Q: The target is acyl-coenzyme A thioesterase THEM4, with this sequence: MKSLQQRAAPDGVCFGCGVQNKQGLQIQSYWDDNQEYVIAHHTPDACYVGWPSLVYGGLISCLVDCHSNWTAMAYHYRAENREPETLPRIDCVTGTLNIKYIKPTPMGVPLLLKARVDGEVGRKTRVLCEVYAKDTLTALGDSVFVKVDVGHLARTI
The binder is a 66-residue minibinder, and its starting sequence is: QESFWDWLNEDDEDNPFSPRGQRKDQRESERNFDRRERRLFGPGSSREFWDEFDPTDPESMRRYLQ

Computed backbone of the complex, before any changes:
């Protein structure tokens, strides 16, 4: 099964989720079976240690940012009744990234990110995210993503 | 409809890059975090954990990771 990133941005180079960035995290996001949440699984490499035995908190924010952005875009595709492979491509940029660290995230444990849009999709879309290490909630995300003109982004790169 | 760049430069509560937008977003996210934490753990659970957790103490770490 292909991830949202593989379907909509096979040429992506983002550090967090870019399919073509072999040195990046390559986060992969999927609709759940009920198409209610967007989910990702990720086990951080040992180099992302913060305090001994714990994942660096900045990595958690990176995972939340990329996965929540793809959640916003996934909801946009759905609201337009089209598949992620279709054109015109939907792109969003992070407007705000808000993280609350509930408990430390253990190193060496598979993480589950579970996200949904809160309210409506639009120019501004709010995404709520939960980060689990096994059954332990370790972080919450509450972030805003702004839909952008793809032609505008291409000019600035 | 205004252009993306015109919108970006306006001090509007719906523009997350503007001062009014940043203040509105901060208040909203704080309320949402409080509501979600209460729903998931009840009052005080995260705060009580952090009051006692010490990442430099092996016993504190062991209690958490068990």
């Amino acid at each position: 099964m292909k991830s949202l990133q593989q379907r909509a941005a096979p040429d992506g180079v983002c550090f967090g989720c870019g399919v073509q960035n072999k040195q990046g995290l390559q986060i992969q996001s999927y609709w759940d079976d009920n198409q209610e949440y967007v989910i990702a699984h990720h086990t951080p490499d040992a180099c992302y240690v913060g305090w001994p035995s714990l994942v660096y908190g900045g990595l958690i924010s990176c995972l939340v940012d990329c996965h929540s952005n793809w959640t916003a875009m996934a909801y946009h595709y759905r609201a337009e009744n089209r598949e992620p492979e279709t054109l015109p491509r939907i792109d969003c940029v992070t407007g705000t990234l808000n993280i609350k660290y509930i408990k430390p995230t253990p190193m060496g444990v598979p993480l589950l990110l579970k996200a949904r849009v809160d309210g409506e999709v639009g120019r501004k879309t709010r995404v709520l995210c939960e980060v689990y290490a096994k059954d332990t909630l370790t972080a919450l995300g509450d972030s805003v993503f702004v839909k952008v003109d793809v032609g505008h982004l291409a000019r600035t790169i | 409809q205004e252009s993306f760049w015109d919108w970006l430069n306006e001090d509007d509560e719906d523009n997350p890059f503007s001062p009014r937008g940043q203040r509105k977003d901060q208040r909203e996210s704080e309320r949402n975090f409080d509501r979600r934490e209460r729903r998931l753990f009840g009052p005080g659970s995260s705060r009580e954990f952090w009051d006692e957790f010490d990442p430099t103490d092996p016993e504190s770490m062991r209690r958490y990771l068990q």
Every structure and binding effect discussed here is a computed estimate that only an experiment could confirm. The first candidate carries one substitution, E13N, in the loop after the binder's first helix. How does it fare?

A: It is predicted to bind more tightly than the starting design, so E13N is carried forward. The substituted residue does little itself: E13 only grazes the target's K124, and so does N13. The visible change is next door, where the binder's D14 now forms a salt bridge with K124. That pairing of opposite charges may account for the gain, though the evidence is thin.

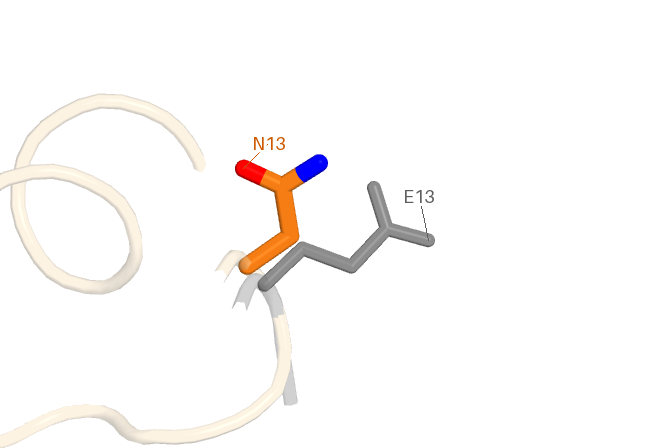
Close-up of E13N, with the old side chain in gray and the new one in orange; target residues would be blue, but none is close enough to be drawn. Here and below, any dashes link polar atoms that lie close in one sampled model; the discussion ignores those that don't recur across predictions.

Q: Next, E2R, near the start of the binder chain. What does reversing that charge do?

A: Predicted binding is essentially unchanged, and the best design so far keeps E2. The original glutamate makes only slight contact with the target's R123, and the arginine settles on nothing in particular. Two positive charges would normally repel, but R2 has no lasting contact with the target, which probably explains why so little changes.

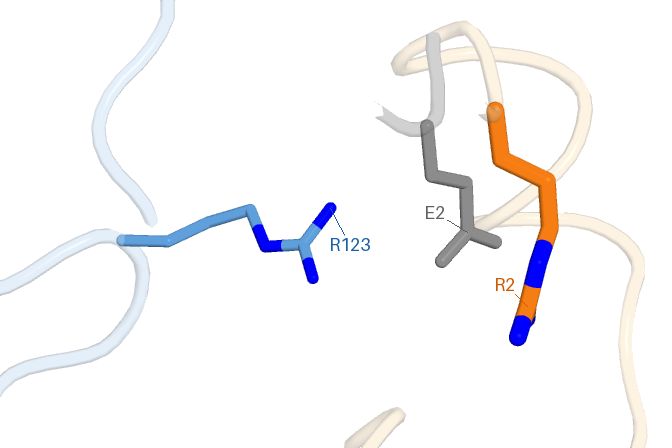
Close-up of E2R, with the target's R123 drawn.

Q: The third candidate is W50M, on the binder's third helix. Can methionine stand in for tryptophan here?

A: Not according to the model: there is a predicted loss, and W50 stays. The tryptophan side chain hydrogen-bonds to the backbone of the target's Y101 and I102 and rests against I102, K103 and P104. M50 keeps only a light touch on I102. Methionine is greasy but has no ring and no N–H to offer, so it likely cannot replace both roles.

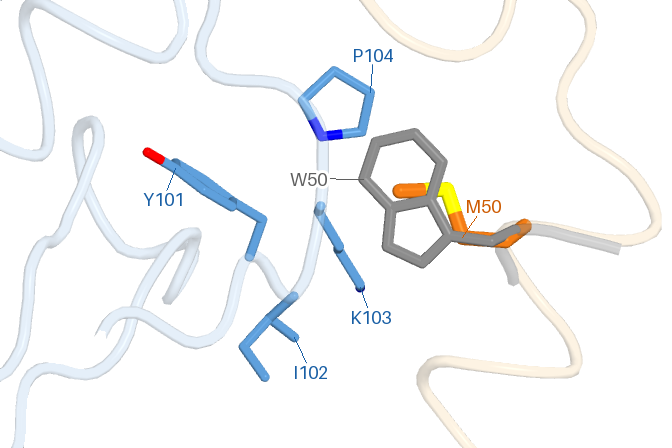
Close-up of W50M, with the target's Y101, I102, K103 and P104 drawn.

Q: Now a pair on the long second helix, R36E + F41V. One reverses a charge and the other trims an aromatic ring. What is the result?

A: A predicted gain, and both substitutions join the best design so far. R36 packs against the target's L128 and L140 and hydrogen-bonds to the backbone of C129 and G141. E36 keeps the packing, gives up those hydrogen bonds and forms a salt bridge with the target's R116, although it also sits near the like-charged E130. At position 41, phenylalanine lies against I102, while the smaller valine lies against L137. The new salt bridge is a plausible contributor, but the two changes were made together and neither can be given the credit.

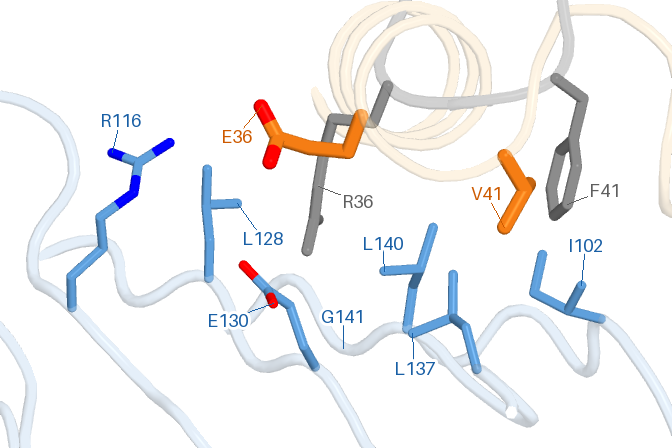
Close-up of R36E and F41V, with the target's I102, R116, L128, E130, L137, L140 and G141 drawn.

Q: Staying on the second helix, the next candidate is E28D + V41I. Both are modest changes in size. Do they matter?

A: No clear difference is predicted, so neither is kept. E28 has a salt bridge with the target's R126 and lies close to D118, which carries the same charge. The shorter D28 just brushes R126 and D142. I41 still packs on L137, as V41 does, and the binder's S46 gains a hydrogen bond to the backbone of I102. Small losses and gains may simply cancel.

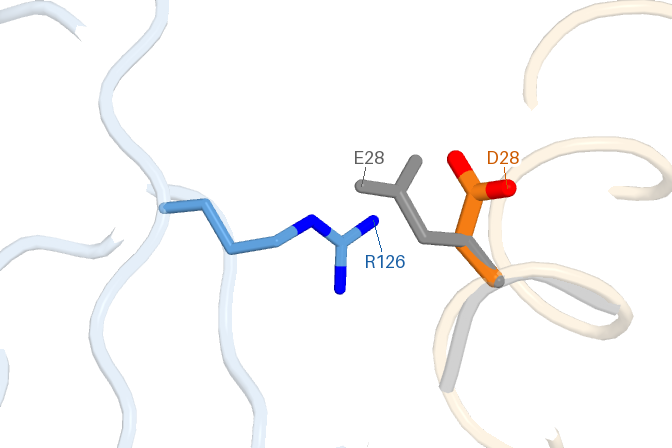
Close-up of E28D, with the target's R126 drawn.

Q: What about R35G + E37Q, again on helix two? One removes a side chain entirely and the other removes a charge.

A: This candidate is predicted to bind far more weakly, and it is dropped. R35 sits near the target's R116, a like charge, whereas G35 reaches nothing. E37 forms a salt bridge with the target's K100; Q37 replaces it with a hydrogen bond and some packing on I102. Elsewhere, S46 loses its packing on I102. Glycine also tends to loosen helices, which could add to the damage, but the pair does not show which substitution is responsible.

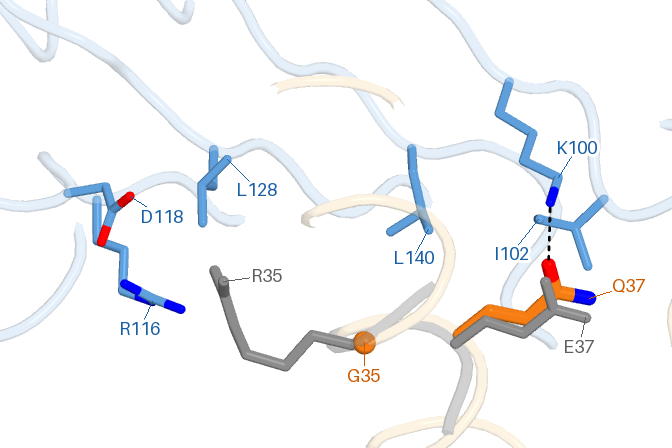
Close-up of R35G and E37Q, with the target's K100, I102, R116, D118, L128 and L140 drawn.

Q: Consider F49N + P55I, with the first on the third helix and the second in the loop that follows it. How does this one turn out?

A: There is a large predicted loss, and the best design so far is unchanged. F49 packs on the target's K103 and P104, but N49 has no lasting contact. P55 rests on W51, while I55 merely skims P104. The binder's W50 also loses its hydrogen bond to the backbone of Y101, and new contacts from F53, M61 and Y64 do not make up the difference. Polar asparagine is a poor match for a greasy contact, a likely factor, though P55I may share the blame.

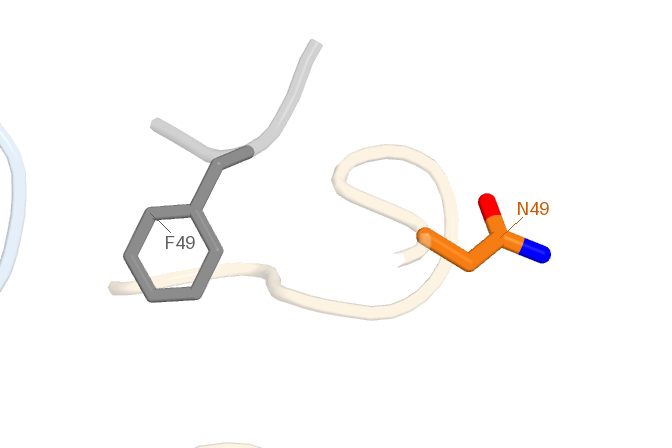
Close-up of F49N, with the old binder laid onto the new pose; no target residue is close enough to be drawn.

Q: E37Q returns with a different partner in D14F + E37Q. D14 is in the loop before helix two. Does the new company change the verdict?

A: Predicted binding is weaker, so both are left out. D14 lightly touches the target's K124; F14 packs on V144 and makes a hydrogen bond to K124 through its own backbone. Q37 again trades the salt bridge with K100 for a hydrogen bond and packing on I102. The binder's D34 picks up a salt bridge with K100, and F4 packs on V146, while N32 loses its packing on L128. On balance these contacts do not explain the loss, and the candidate cannot separate its two substitutions.

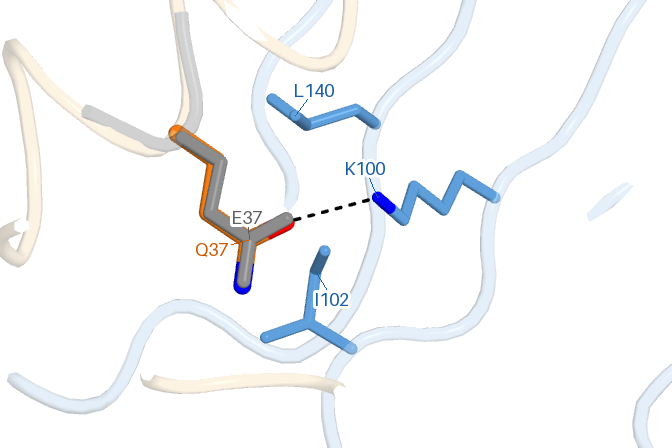
Close-up of E37Q, with the target's K100, I102 and L140 drawn.

Q: Next comes E28R + R35F, both on helix two. What happens when one charge flips and another gives way to an aromatic ring?

A: The predicted loss is large, and neither is adopted. The model does not settle on a dependable placement for this binder, so its new contacts cannot be read. In the best design so far, E28 bridges to the target's R126 and R35 lies near R116. Putting R28 beside R126 would set like charges together, which may hurt, but R35F is an equally open suspect.

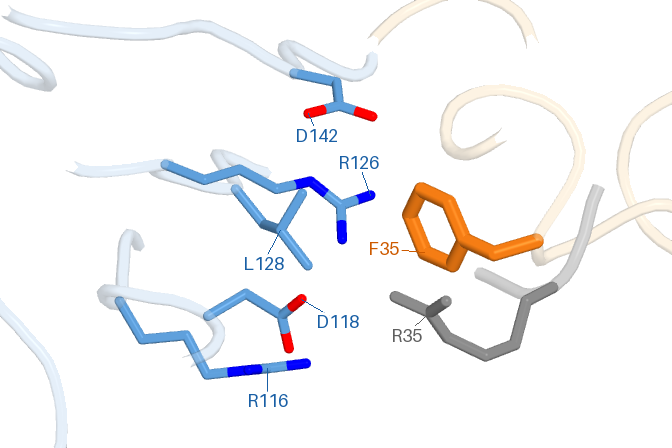
Close-up of R35F, with the target's R116, D118, R126, L128 and D142 drawn.

Q: Here is E28I alone, then. Does losing the negative charge at that position matter?

A: Hardly, it seems: predicted binding stays about level, and E28 is retained. I28 still packs on the target's R126 but can no longer form the salt bridge. It also removes the like-charge closeness between E28 and D118, so the two effects may offset each other.

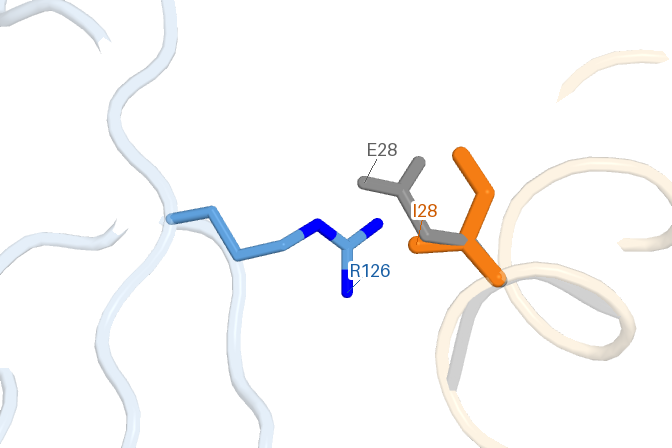
Close-up of E28I, with the target's R126 drawn.

Q: Y64F, on the fourth helix, removes a single hydroxyl group. What is its effect?

A: No clear predicted change, so the tyrosine stays. Y64 packs on the target's K103, P104 and P106 and hydrogen-bonds to the backbone of P104. F64 loses that hydrogen bond and the K103 contact, yet still packs on P104 and P106 and adds L54. The neighbouring L65 lets go of P106, while S46 gains a hydrogen bond to the backbone of I102. Keeping an aromatic ring against this greasy patch is probably enough.

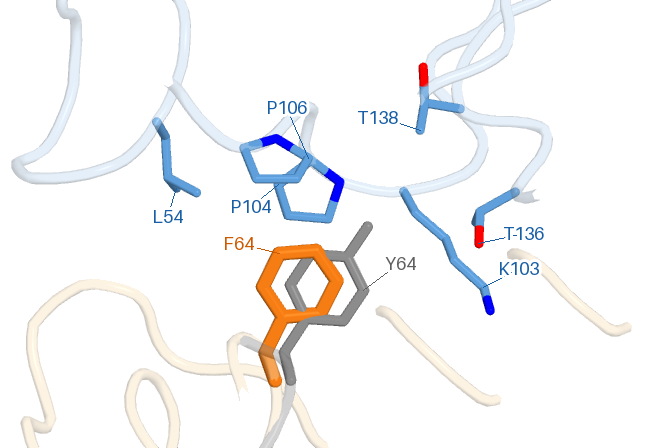
Close-up of Y64F, with the target's L54, K103, P104, P106, T136 and T138 drawn.

Q: The next candidate enlarges two serines: S29Q on helix two and S46L on helix three. Is there room for them?

A: The prediction is a severe loss, and both serines remain. S29 packs on the target's N98 and D142, and S46 on I102. With the substitutions, the modelled binding position is no longer reliable, so there are no new contacts to interpret. The added bulk may be hard to fit at one or both sites, but nothing here tells them apart.

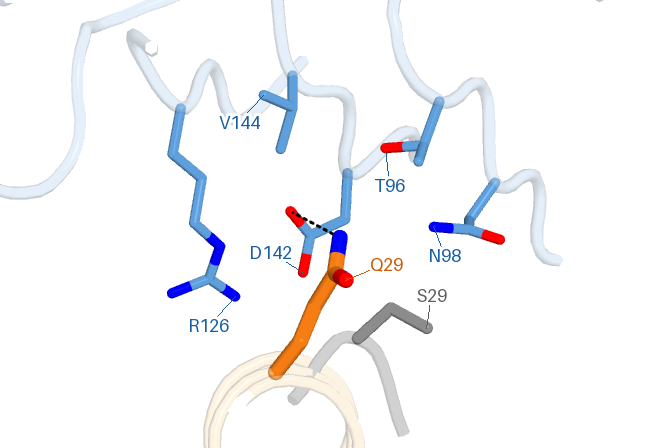
Close-up of S29Q, with the target's T96, N98, R126, D142 and V144 drawn.

Q: N32K + L40F also falls on helix two, adding a positive charge and a larger greasy side chain. Better or worse?

A: Much worse, by prediction, and the pair is rejected. N32 hydrogen-bonds to the target's D142 and packs on L128. K32 gives up the D142 bond, though S29 takes one up, and forms a salt bridge with D118 while packing on R126 and L128. F40 packs on E130 and L137, just as L40 does. Meanwhile R39 loses a salt bridge with E130, and E36 loses its packing on L128. Placing K32 against the like-charged R126 may be costly, but the contacts do not fully account for so large a drop.

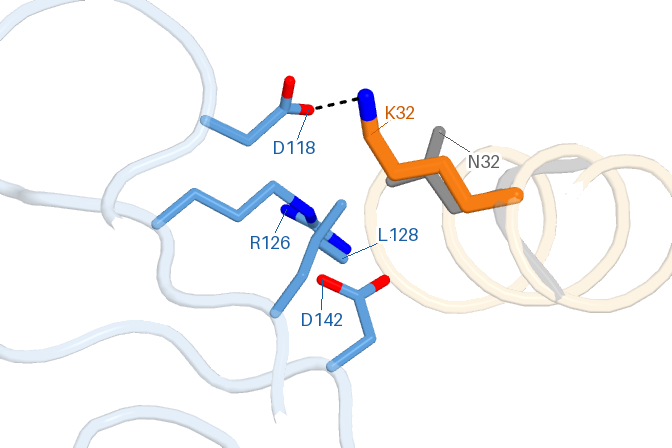
Close-up of N32K, with the target's D118, R126, L128 and D142 drawn.

Q: What does E2Y + D34R do, changing the chain's start and a residue on helix two?

A: Predicted binding barely moves, and neither substitution is carried forward. E2 grazes the target's R123 and D34 grazes K100; their replacements hold no lasting contact. S46 gains a hydrogen bond to the backbone of I102. Both positions appear to sit at the margin of the interface, so little is at stake.

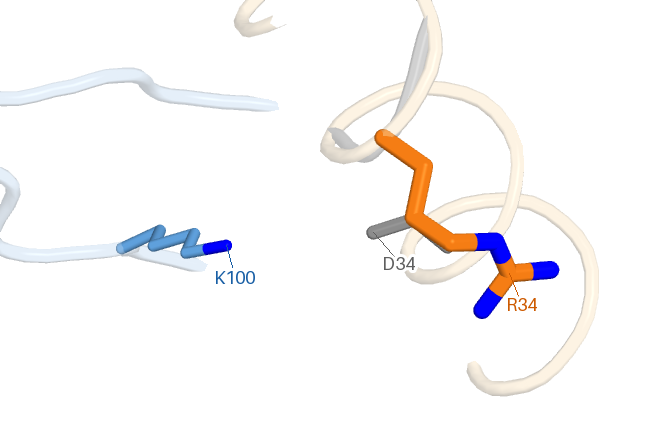
Close-up of D34R, with the target's K100 drawn.

Q: E28D comes back, this time in E28D + M61I, with M61 on the fourth helix. What now?

A: This one is predicted to bind more tightly, and both substitutions enter the best design so far. D28 again gives up the salt bridge with the target's R126, keeping light contact with R126 and D142. I61 packs on L54 just as M61 does, while Y64 loses its contact with P106. The contacts do not reveal the source of the gain. E28D showed no clear benefit alongside V41I, but M61I is not tested alone, so the credit stays shared.

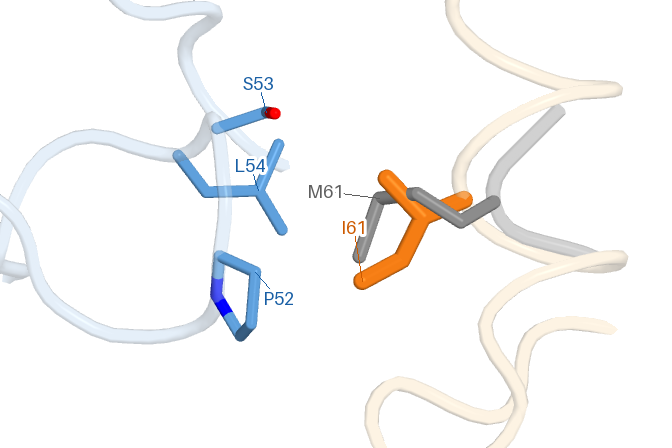
Close-up of M61I, with the target's P52, S53 and L54 drawn.

Q: F53H sits in the loop between helices three and four. Does a more polar ring serve there?

A: Predicted binding is far weaker, and F53 stays. The phenylalanine packs on the target's L54 and P104, whereas H53 finds no lasting contact. W50 suffers too, losing its hydrogen bond to the backbone of Y101 and its packing on I102 and K103. Histidine is more polar than phenylalanine, so it probably suits this greasy spot poorly.

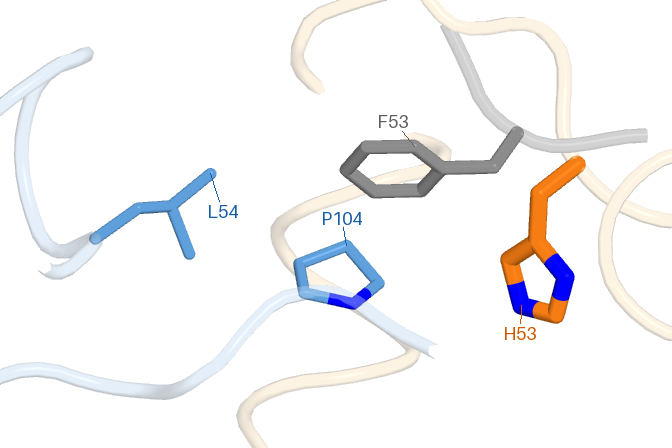
Close-up of F53H, with the target's L54 and P104 drawn.

Q: Y64M + L65E changes two neighbours on helix four. How does the design respond?

A: With a large predicted loss, so both originals are kept. M64 packs on the target's L54 and P104 but lacks tyrosine's contact with K103 and its hydrogen bond to the backbone of P104. L65 packs on P106; E65 only brushes S53. Since Y64F gives up the same hydrogen bond without clear harm, that bond alone is unlikely to be the cause. Losing the ring, or placing a charge where leucine was, remains possible.

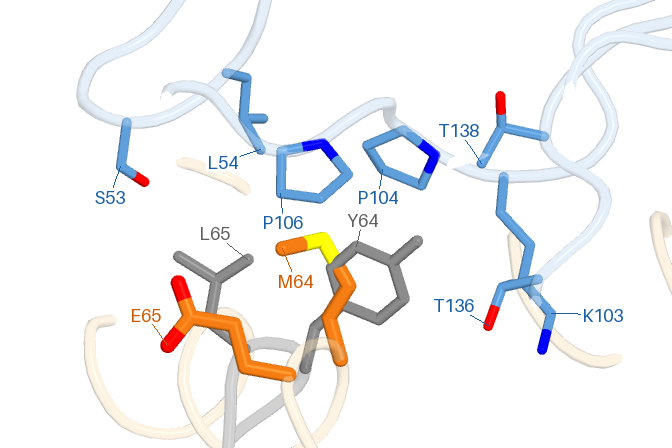
Close-up of Y64M and L65E, with the target's S53, L54, K103, P104, P106, T136 and T138 drawn.

Q: And R35K, a like-for-like charge on helix two?

A: Predicted binding is about the same, and R35 is retained. R35 lies close to the target's R116, which is also positive, while K35 makes no lasting contact. Losing a neighbour of like charge should cost little, which fits the flat result.

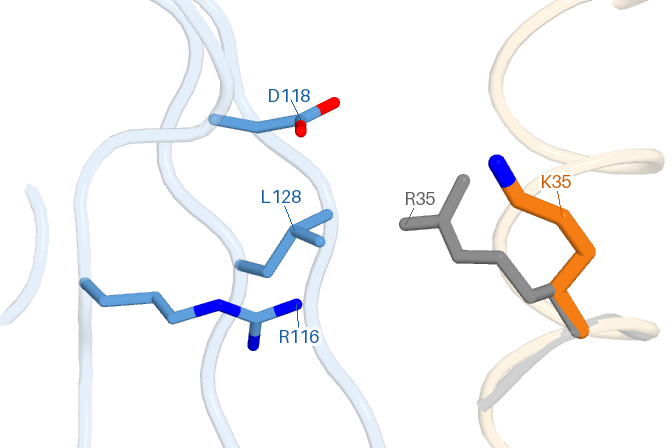
Close-up of R35K, with the target's R116, D118 and L128 drawn.

Q: Which design stands as the overall best?

A: The one carrying E13N + E28D + R36E + F41V + M61I, which is predicted to bind far more tightly than the starting design. Its sequence is: QESFWDWLNEDDNDNPFSPRGQRKDQRDSERNFDREERRLVGPGSSREFWDEFDPTDPESIRRYLQ

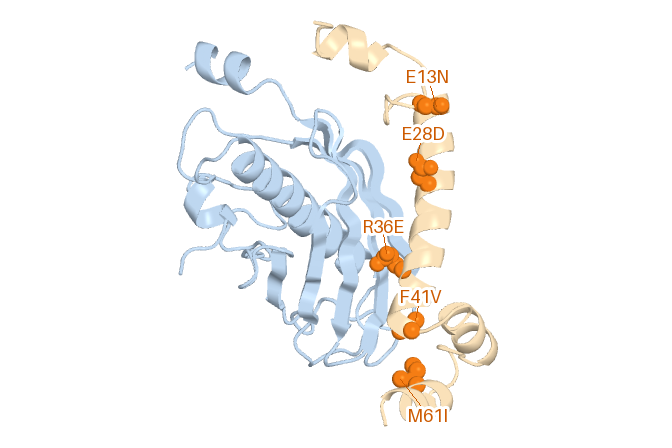
The whole final complex, with the target in pale blue, the binder in pale orange and the side chains that differ from the start as orange spheres.

Q: What, then, does this target want from a binder?

A: The predictions favor a greasy, aromatic surface against the target's L54 and its I102–P106 stretch. W50 and F53 have the clearest support, since W50M and F53H each weaken predicted binding on their own. F49 and L65 probably belong to the same group, though they were changed only in pairs. Position 64 accepts tyrosine or phenylalanine; methionine appears only in a losing pair. Position 61 accepts isoleucine as well as methionine against L54.

Along helix two, charge should be matched to the target residue it faces. Glutamate at 36 can pair with R116, and valine at 41 packs on L137, but their benefit is known only jointly. Glutamate at 37 pairs with K100 and is best kept, as glutamine appears in two losing pairs, neither of which isolates it. Position 28 is forgiving: isoleucine changes little, and aspartate is neutral in one pair and part of a gain in another. Arginine there occurs only in a losing pair. At 35, lysine does as well as arginine, while glycine and phenylalanine occur only in losing pairs.

It is prudent to leave S29, N32, L40 and S46 alone, since changes there accompany large predicted losses, though always in pairs. Positions 2 and 34 matter little in the substitutions tried. The main things to avoid are polar or charged side chains in the greasy patch, the loss of its aromatic rings, and new positive charges facing R126.